Client: The target is patulin biosynthesis cluster protein F, from Aspergillaceae.

Target sequence: MKSSLWVSLAVSLIGLGPAAARNDYPGNYPSSSPPLGPTDWERTPVSVFAKVLNTQPDPDYNLLKELVTYDCTYISLTFDNPTLHGIMPWAGTHTHVGPQAFIDIFTRVGLYWDRGPFSIDHIFGDDGNVTAWGSFTATSRTLGKTVISPWAARARVNSANQIFEFQWMEDTFTTASSFGSDNSTKVFIANPEGGTAHA

Starting minibinder: SVRTEDLLRDDGALDRYLAQIRRALRAARPRDRPGVSLSVRRDDGKVIIYSYRQLKRLLGDPRRARANFRRMLEDARDHFAAN

Consultant: Every structure and binding effect discussed here is a computed prediction, and none is measured.

Client: Which direction does binding move with the binder swap Arg53 to Pro?

Consultant: Upward, by prediction. In the binder's fourth helix, arginine hydrogen-bonds to the backbone of target Asp58 and forms a salt bridge with target Asp60. Proline merely rests against Asp58, so the contacts don't explain the gain, though its rigidity may help. Pro53 enters the working design.

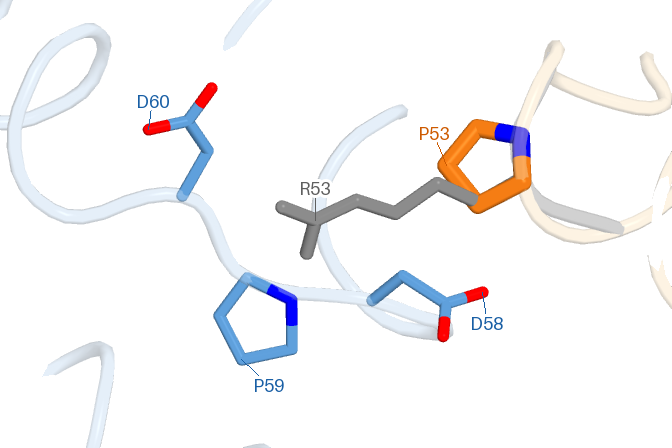
Arg53 to Pro, with the old side chain gray, the new one orange, and target Asp58, Pro59 and Asp60 blue. Only one of the repeated predictions is pictured each time, with dashes for its possible hydrogen bonds; some don't hold up in repeat predictions, and the text doesn't count them.

Client: Does Leu7 to Arg make this a better binder?

Consultant: No, a far worse one in the prediction. This first-helix leucine lies against target Val7, and with arginine no reliable bound arrangement emerges. A charge probably suits that greasy contact poorly, so Leu7 stays.

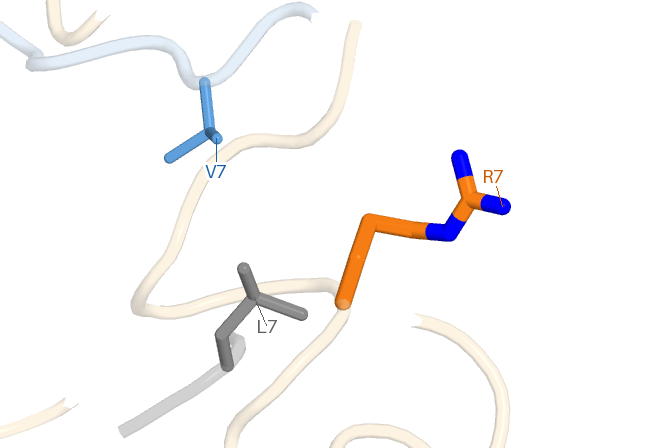
Leu7 to Arg, overlaid on the earlier pose beside target Val7.

Client: Is it true that Arg33 to Tyr would leave binding unaffected?

Consultant: No, predicted binding drops sharply. Arg33, in the binder's third helix, has no lasting target contact, yet the variant's placement becomes uncertain. The contacts offer no explanation, and Arg33 remains.

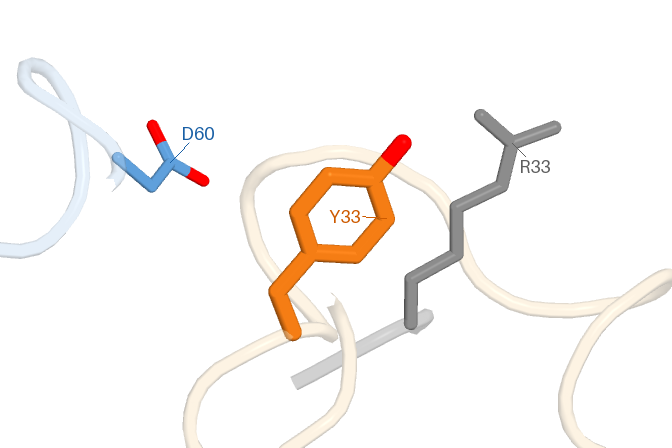
Arg33 to Tyr, shown with target Asp60.

Client: Which way does binding move with Arg41 to Leu plus Asp75 to Phe?

Consultant: Steeply downward, as modelled, so neither is kept. Arg41, on the binder's first strand, pairs backbones with target Trp6 and hydrogen-bonds to target Asn23. Asp75, on its fifth helix, touches target Pro117. The variant has no convincing fit, and either swap could be responsible.

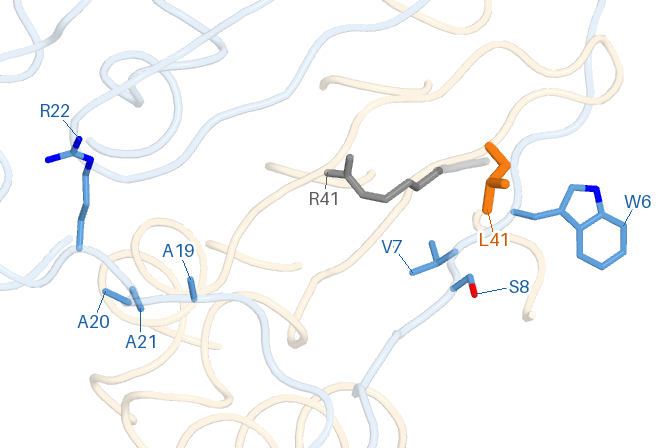
Arg41 to Leu, with target Trp6 through Ser8 and Ala19 through Arg22.

Client: Do Val2 to Ala and Pro53 to Arg improve the binder?

Consultant: No, it is predicted to be much worse, and both are dropped. Binder Val2, in the opening loop, pairs backbones with target Val7, and Pro53 meets target Asp58. The variant cannot be placed reliably. Since the starting design docks with Arg53, suspicion falls on alanine, which may support the extended backbone less well.

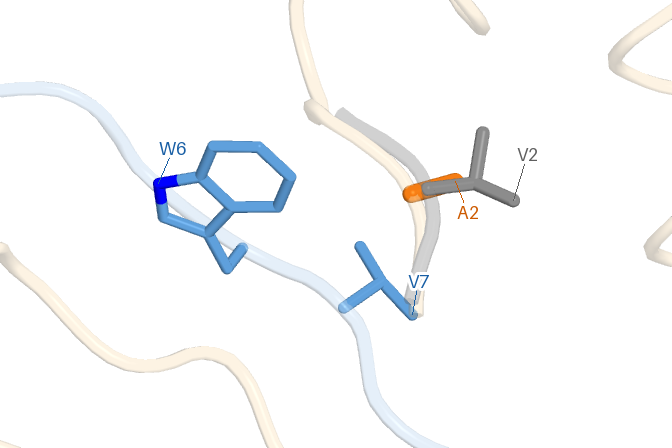
Val2 to Ala, with target Trp6 and Val7.

Client: Would Ile49 to Val leave binding unaffected?

Consultant: No, computed binding falls a long way. Ile49, on the binder's second strand, sits against target Asn54, while the valine variant finds no clear docking position. Only one carbon is lost, which suggests a snug fit. Isoleucine stays.

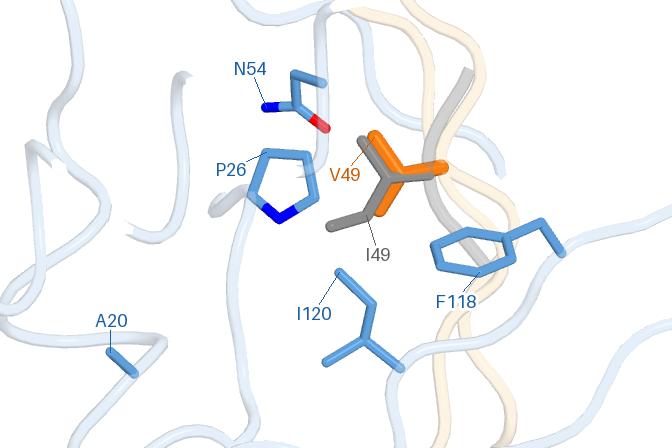
Ile49 to Val, with target Ala20, Pro26, Asn54, Phe118 and Ile120.

Client: Where does binding go with Thr4 to Leu and Pro34 to His?

Consultant: Nowhere much; the prediction stays flat, and neither is adopted. At binder position 4, in the first helix, both residues pair backbones with target Leu5 and touch Leu5 and Val7. Position 34, in the third helix, has no consistent contact either way. The binder shifts, and its Asp32 gains a hydrogen bond to the backbone of target Ile14. Meanwhile its Val40 leaves target Leu5 and its Arg57 loses a salt bridge to target Asp58, perhaps cancelling that gain.

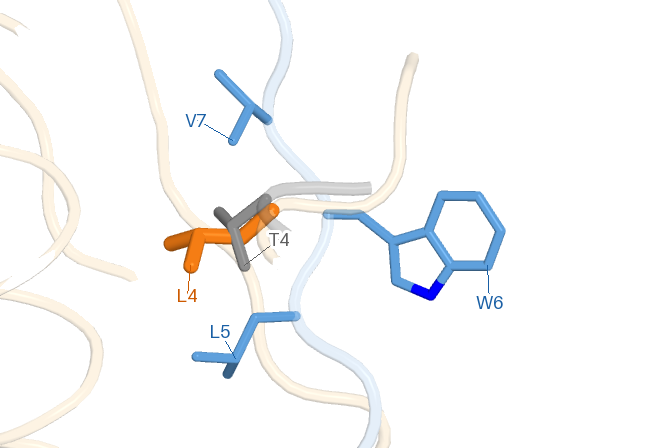
Thr4 to Leu, with target Leu5, Trp6 and Val7.

Client: Does Asn83 to Gln make a better binder?

Consultant: Yes, a far better one by prediction, and Gln83 joins the working design. Both amides hydrogen-bond to target Ser135 from the binder's tail, but the binder settles differently. Glutamine's extra reach may permit a better overall fit while preserving that bond.

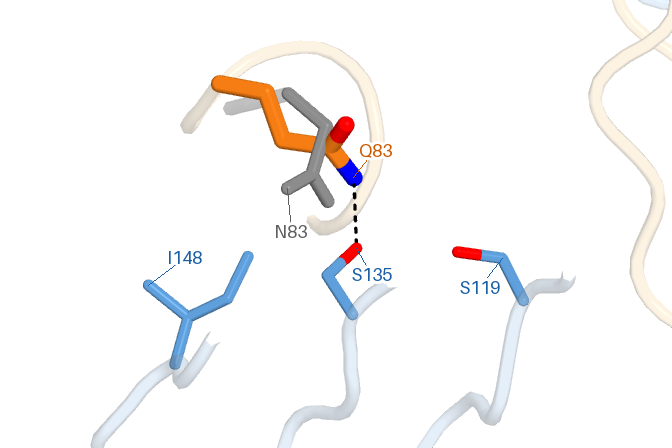
Asn83 to Gln, with target Ser119, Ser135 and Ile148.

Client: Is it true that Asp75 to Glu would leave binding as it is?

Consultant: Yes, predicted binding is essentially unaffected. Either acid rests on target Pro117, so length seems to matter little here. Binder Arg41 picks up contact with target Asp24, including a hydrogen bond to its backbone, without evident benefit. Asp75 remains.

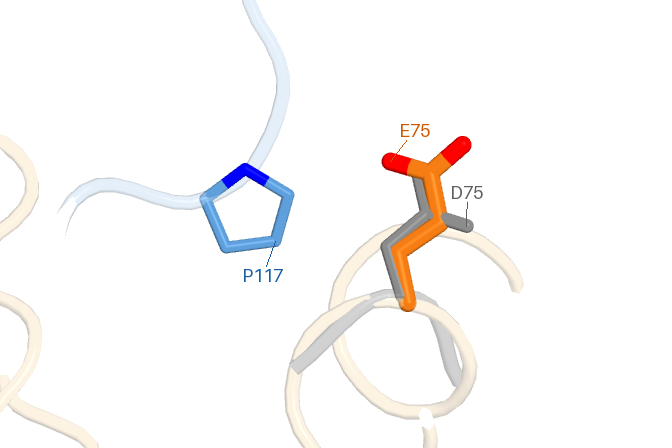
Asp75 to Glu, with target Pro117.

Client: Which direction does binding take with Phe80 to Leu?

Consultant: Sharply downward in the prediction. From the binder's fifth helix, the ring lies against target Leu5 and Ser119, which are distant in sequence. Leucine gives no dependable complex, perhaps because it cannot span both. Phe80 stays.

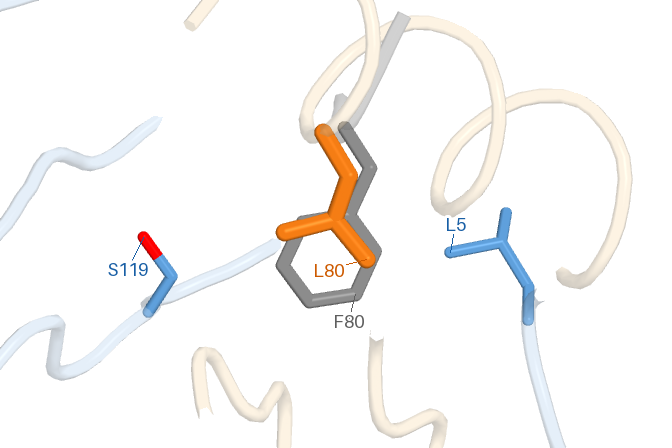
Phe80 to Leu, with target Leu5 and Ser119.

Client: Is the binder better with Ser51 to Gly and Phe80 to Tyr?

Consultant: No, it is modelled as far worse, so both are set aside. Binder Ser51, in a loop, only grazes target Asn54, while Phe80 bridges target Leu5 and Ser119. The variant has no trustworthy placement. Tyrosine's hydroxyl might crowd the site, or glycine might loosen the loop; their effects can't be separated.

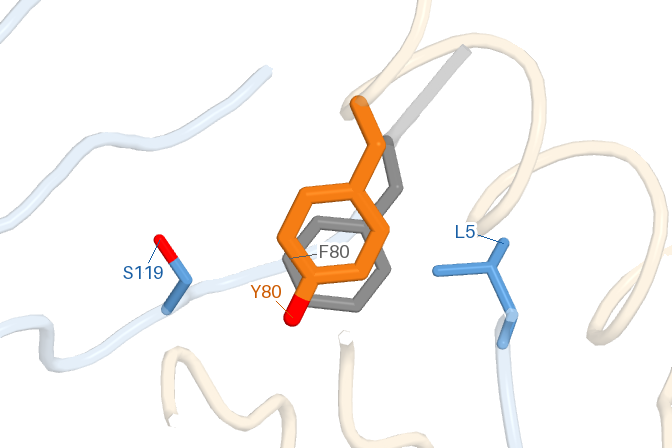
Phe80 to Tyr, with target Leu5 and Ser119.

Client: Would binding be unaffected by Ala27 to Tyr with Asp43 to Ser?

Consultant: No, a large drop is expected, and neither carries forward. Binder position 27, in the second helix, makes no stable target contact before or after. Serine at loop position 43 keeps the backbone pairing with target Ser4, but loses aspartate's other contacts there and its hydrogen bond to target Trp6. Binder Ile48 also leaves target Phe118. Those losses are plausible causes, though tyrosine may contribute.

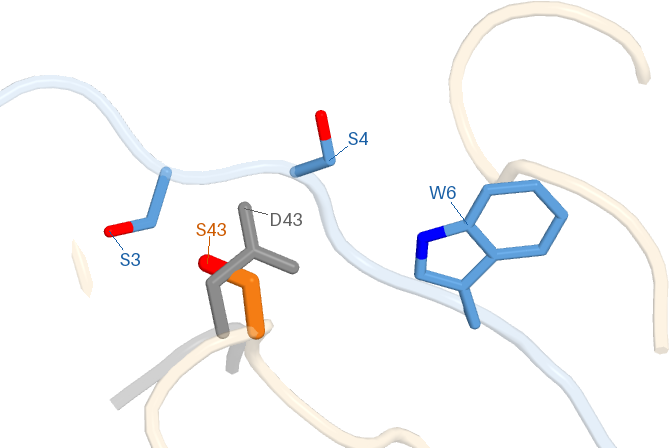
Asp43 to Ser, with target Ser3, Ser4 and Trp6.

Client: Which way does binding go with Val2 to Trp and Thr4 to Val?

Consultant: Upward, as computed, and both enter the working design. They retain the backbone bonds to target Val7 and Leu5, respectively, and Val4 still touches both residues. Elsewhere, binder Val40 and Leu73 now meet target Val7, and binder Leu38 meets target Ser8. Binder Leu7 loses its contact with Val7, and binder Tyr17 its hydrogen bond there. Better hydrophobic packing may explain the gain, but neither swap can be credited alone.

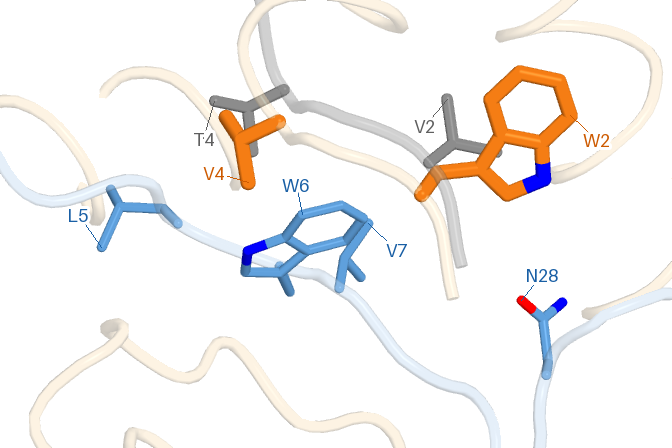
Val2 to Trp and Thr4 to Val, with target Leu5, Trp6, Val7 and Asn28.

Client: Do Gly35 to Arg and Val47 to Thr make a better binder?

Consultant: No, a worse one by prediction, so neither stays. Glycine, in the binder's third helix, pairs backbones with target Ser12, whereas arginine only leans on it. On the second strand, threonine preserves valine's backbone bond to target Ile120. The lost bond is a likely cause, but threonine's polarity could also matter.

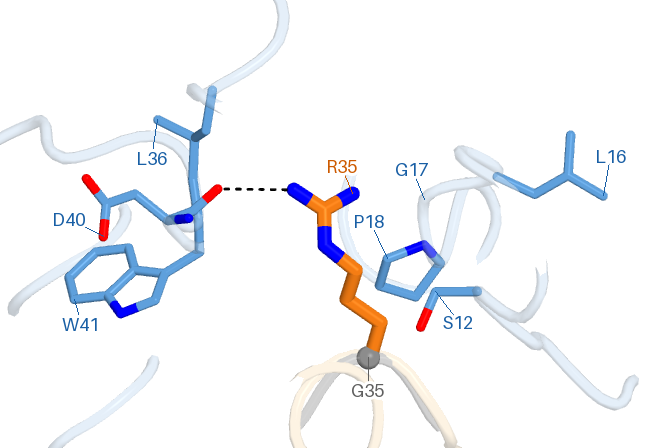
Gly35 to Arg, with target residues including Ser12, Leu16, Leu36 and Trp41.

Client: Is it true that Gln20 to Ile would leave binding unaffected?

Consultant: Yes, it is predicted to be about the same. Glutamine, in the binder's second helix, sits against target Leu9, which isoleucine scarcely reaches. That contact appears to count for little, and Gln20 remains.

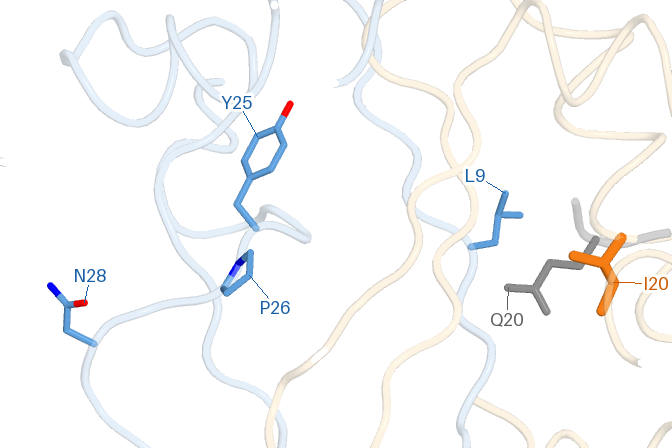
Gln20 to Ile, with target Leu9, Tyr25, Pro26 and Asn28.

Client: Which direction does binding move with Tyr17 to Phe?

Consultant: Downward, as modelled. Both rings touch target Val7 from the binder's second helix, but only tyrosine hydrogen-bonds to the backbone of target Leu9. Binder Gln20 and Leu38 also lose contacts along that strand, while binder Val4 and Val36 gain some. The hydroxyl probably anchors the local fit, so Tyr17 stays.

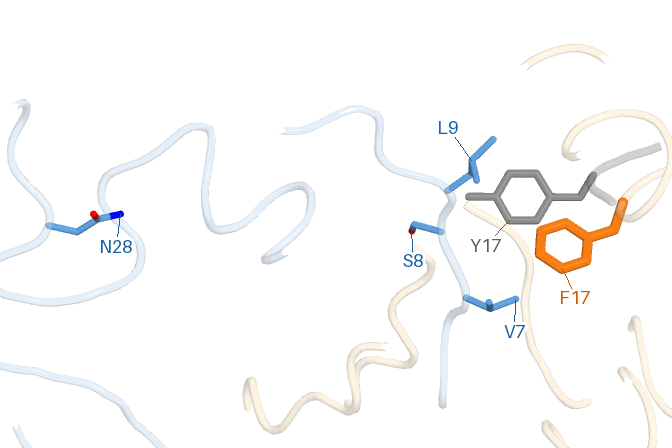
Tyr17 to Phe, with target Val7, Ser8, Leu9 and Asn28.

Client: Which design comes out best overall?

Consultant: The one combining Val2 to Trp, Thr4 to Val, Arg53 to Pro and Asn83 to Gln. Its predicted binding is far better than the starting design's, with a confidently modelled interface.

Final sequence: SWRVEDLLRDDGALDRYLAQIRRALRAARPRDRPGVSLSVRRDDGKVIIYSYPQLKRLLGDPRRARANFRRMLEDARDHFAAQ

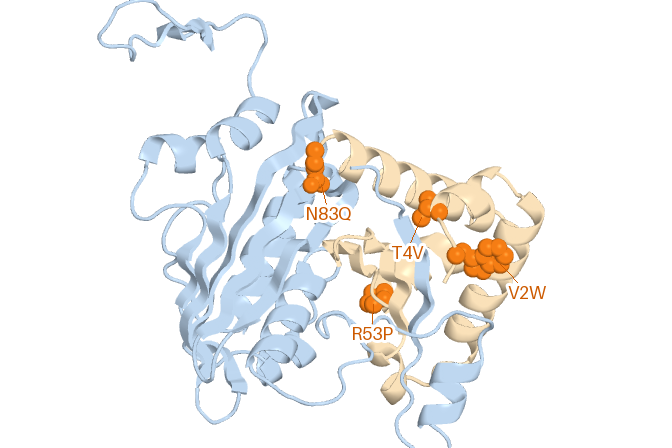
The final complex, with the target pale blue, the binder pale orange and the changed side chains as orange spheres.

Client: What does this target want from a binder?

Consultant: The predictions favor backbone pairing along target Ser4 to Ser12, supplied by binder positions 2, 4, 35, 37, 39, 41 and 43, with position 47 pairing to target Ile120. Around target Leu5, Val7 and Leu9, they favor hydrophobic side chains, including binder Trp2 and Val4 together, plus Tyr17's hydroxyl. Elsewhere on the binder, they favor isoleucine at 49, proline at 53, phenylalanine at 80 and the longer amide at 83, which joins His79 at target Ser135.

They argue against arginine at binder position 7, tyrosine at 33 and smaller side chains at 49, 80 and probably 2. Binder Gly35, Arg41 and Asp43 also look worth preserving, though that evidence comes only from paired swaps.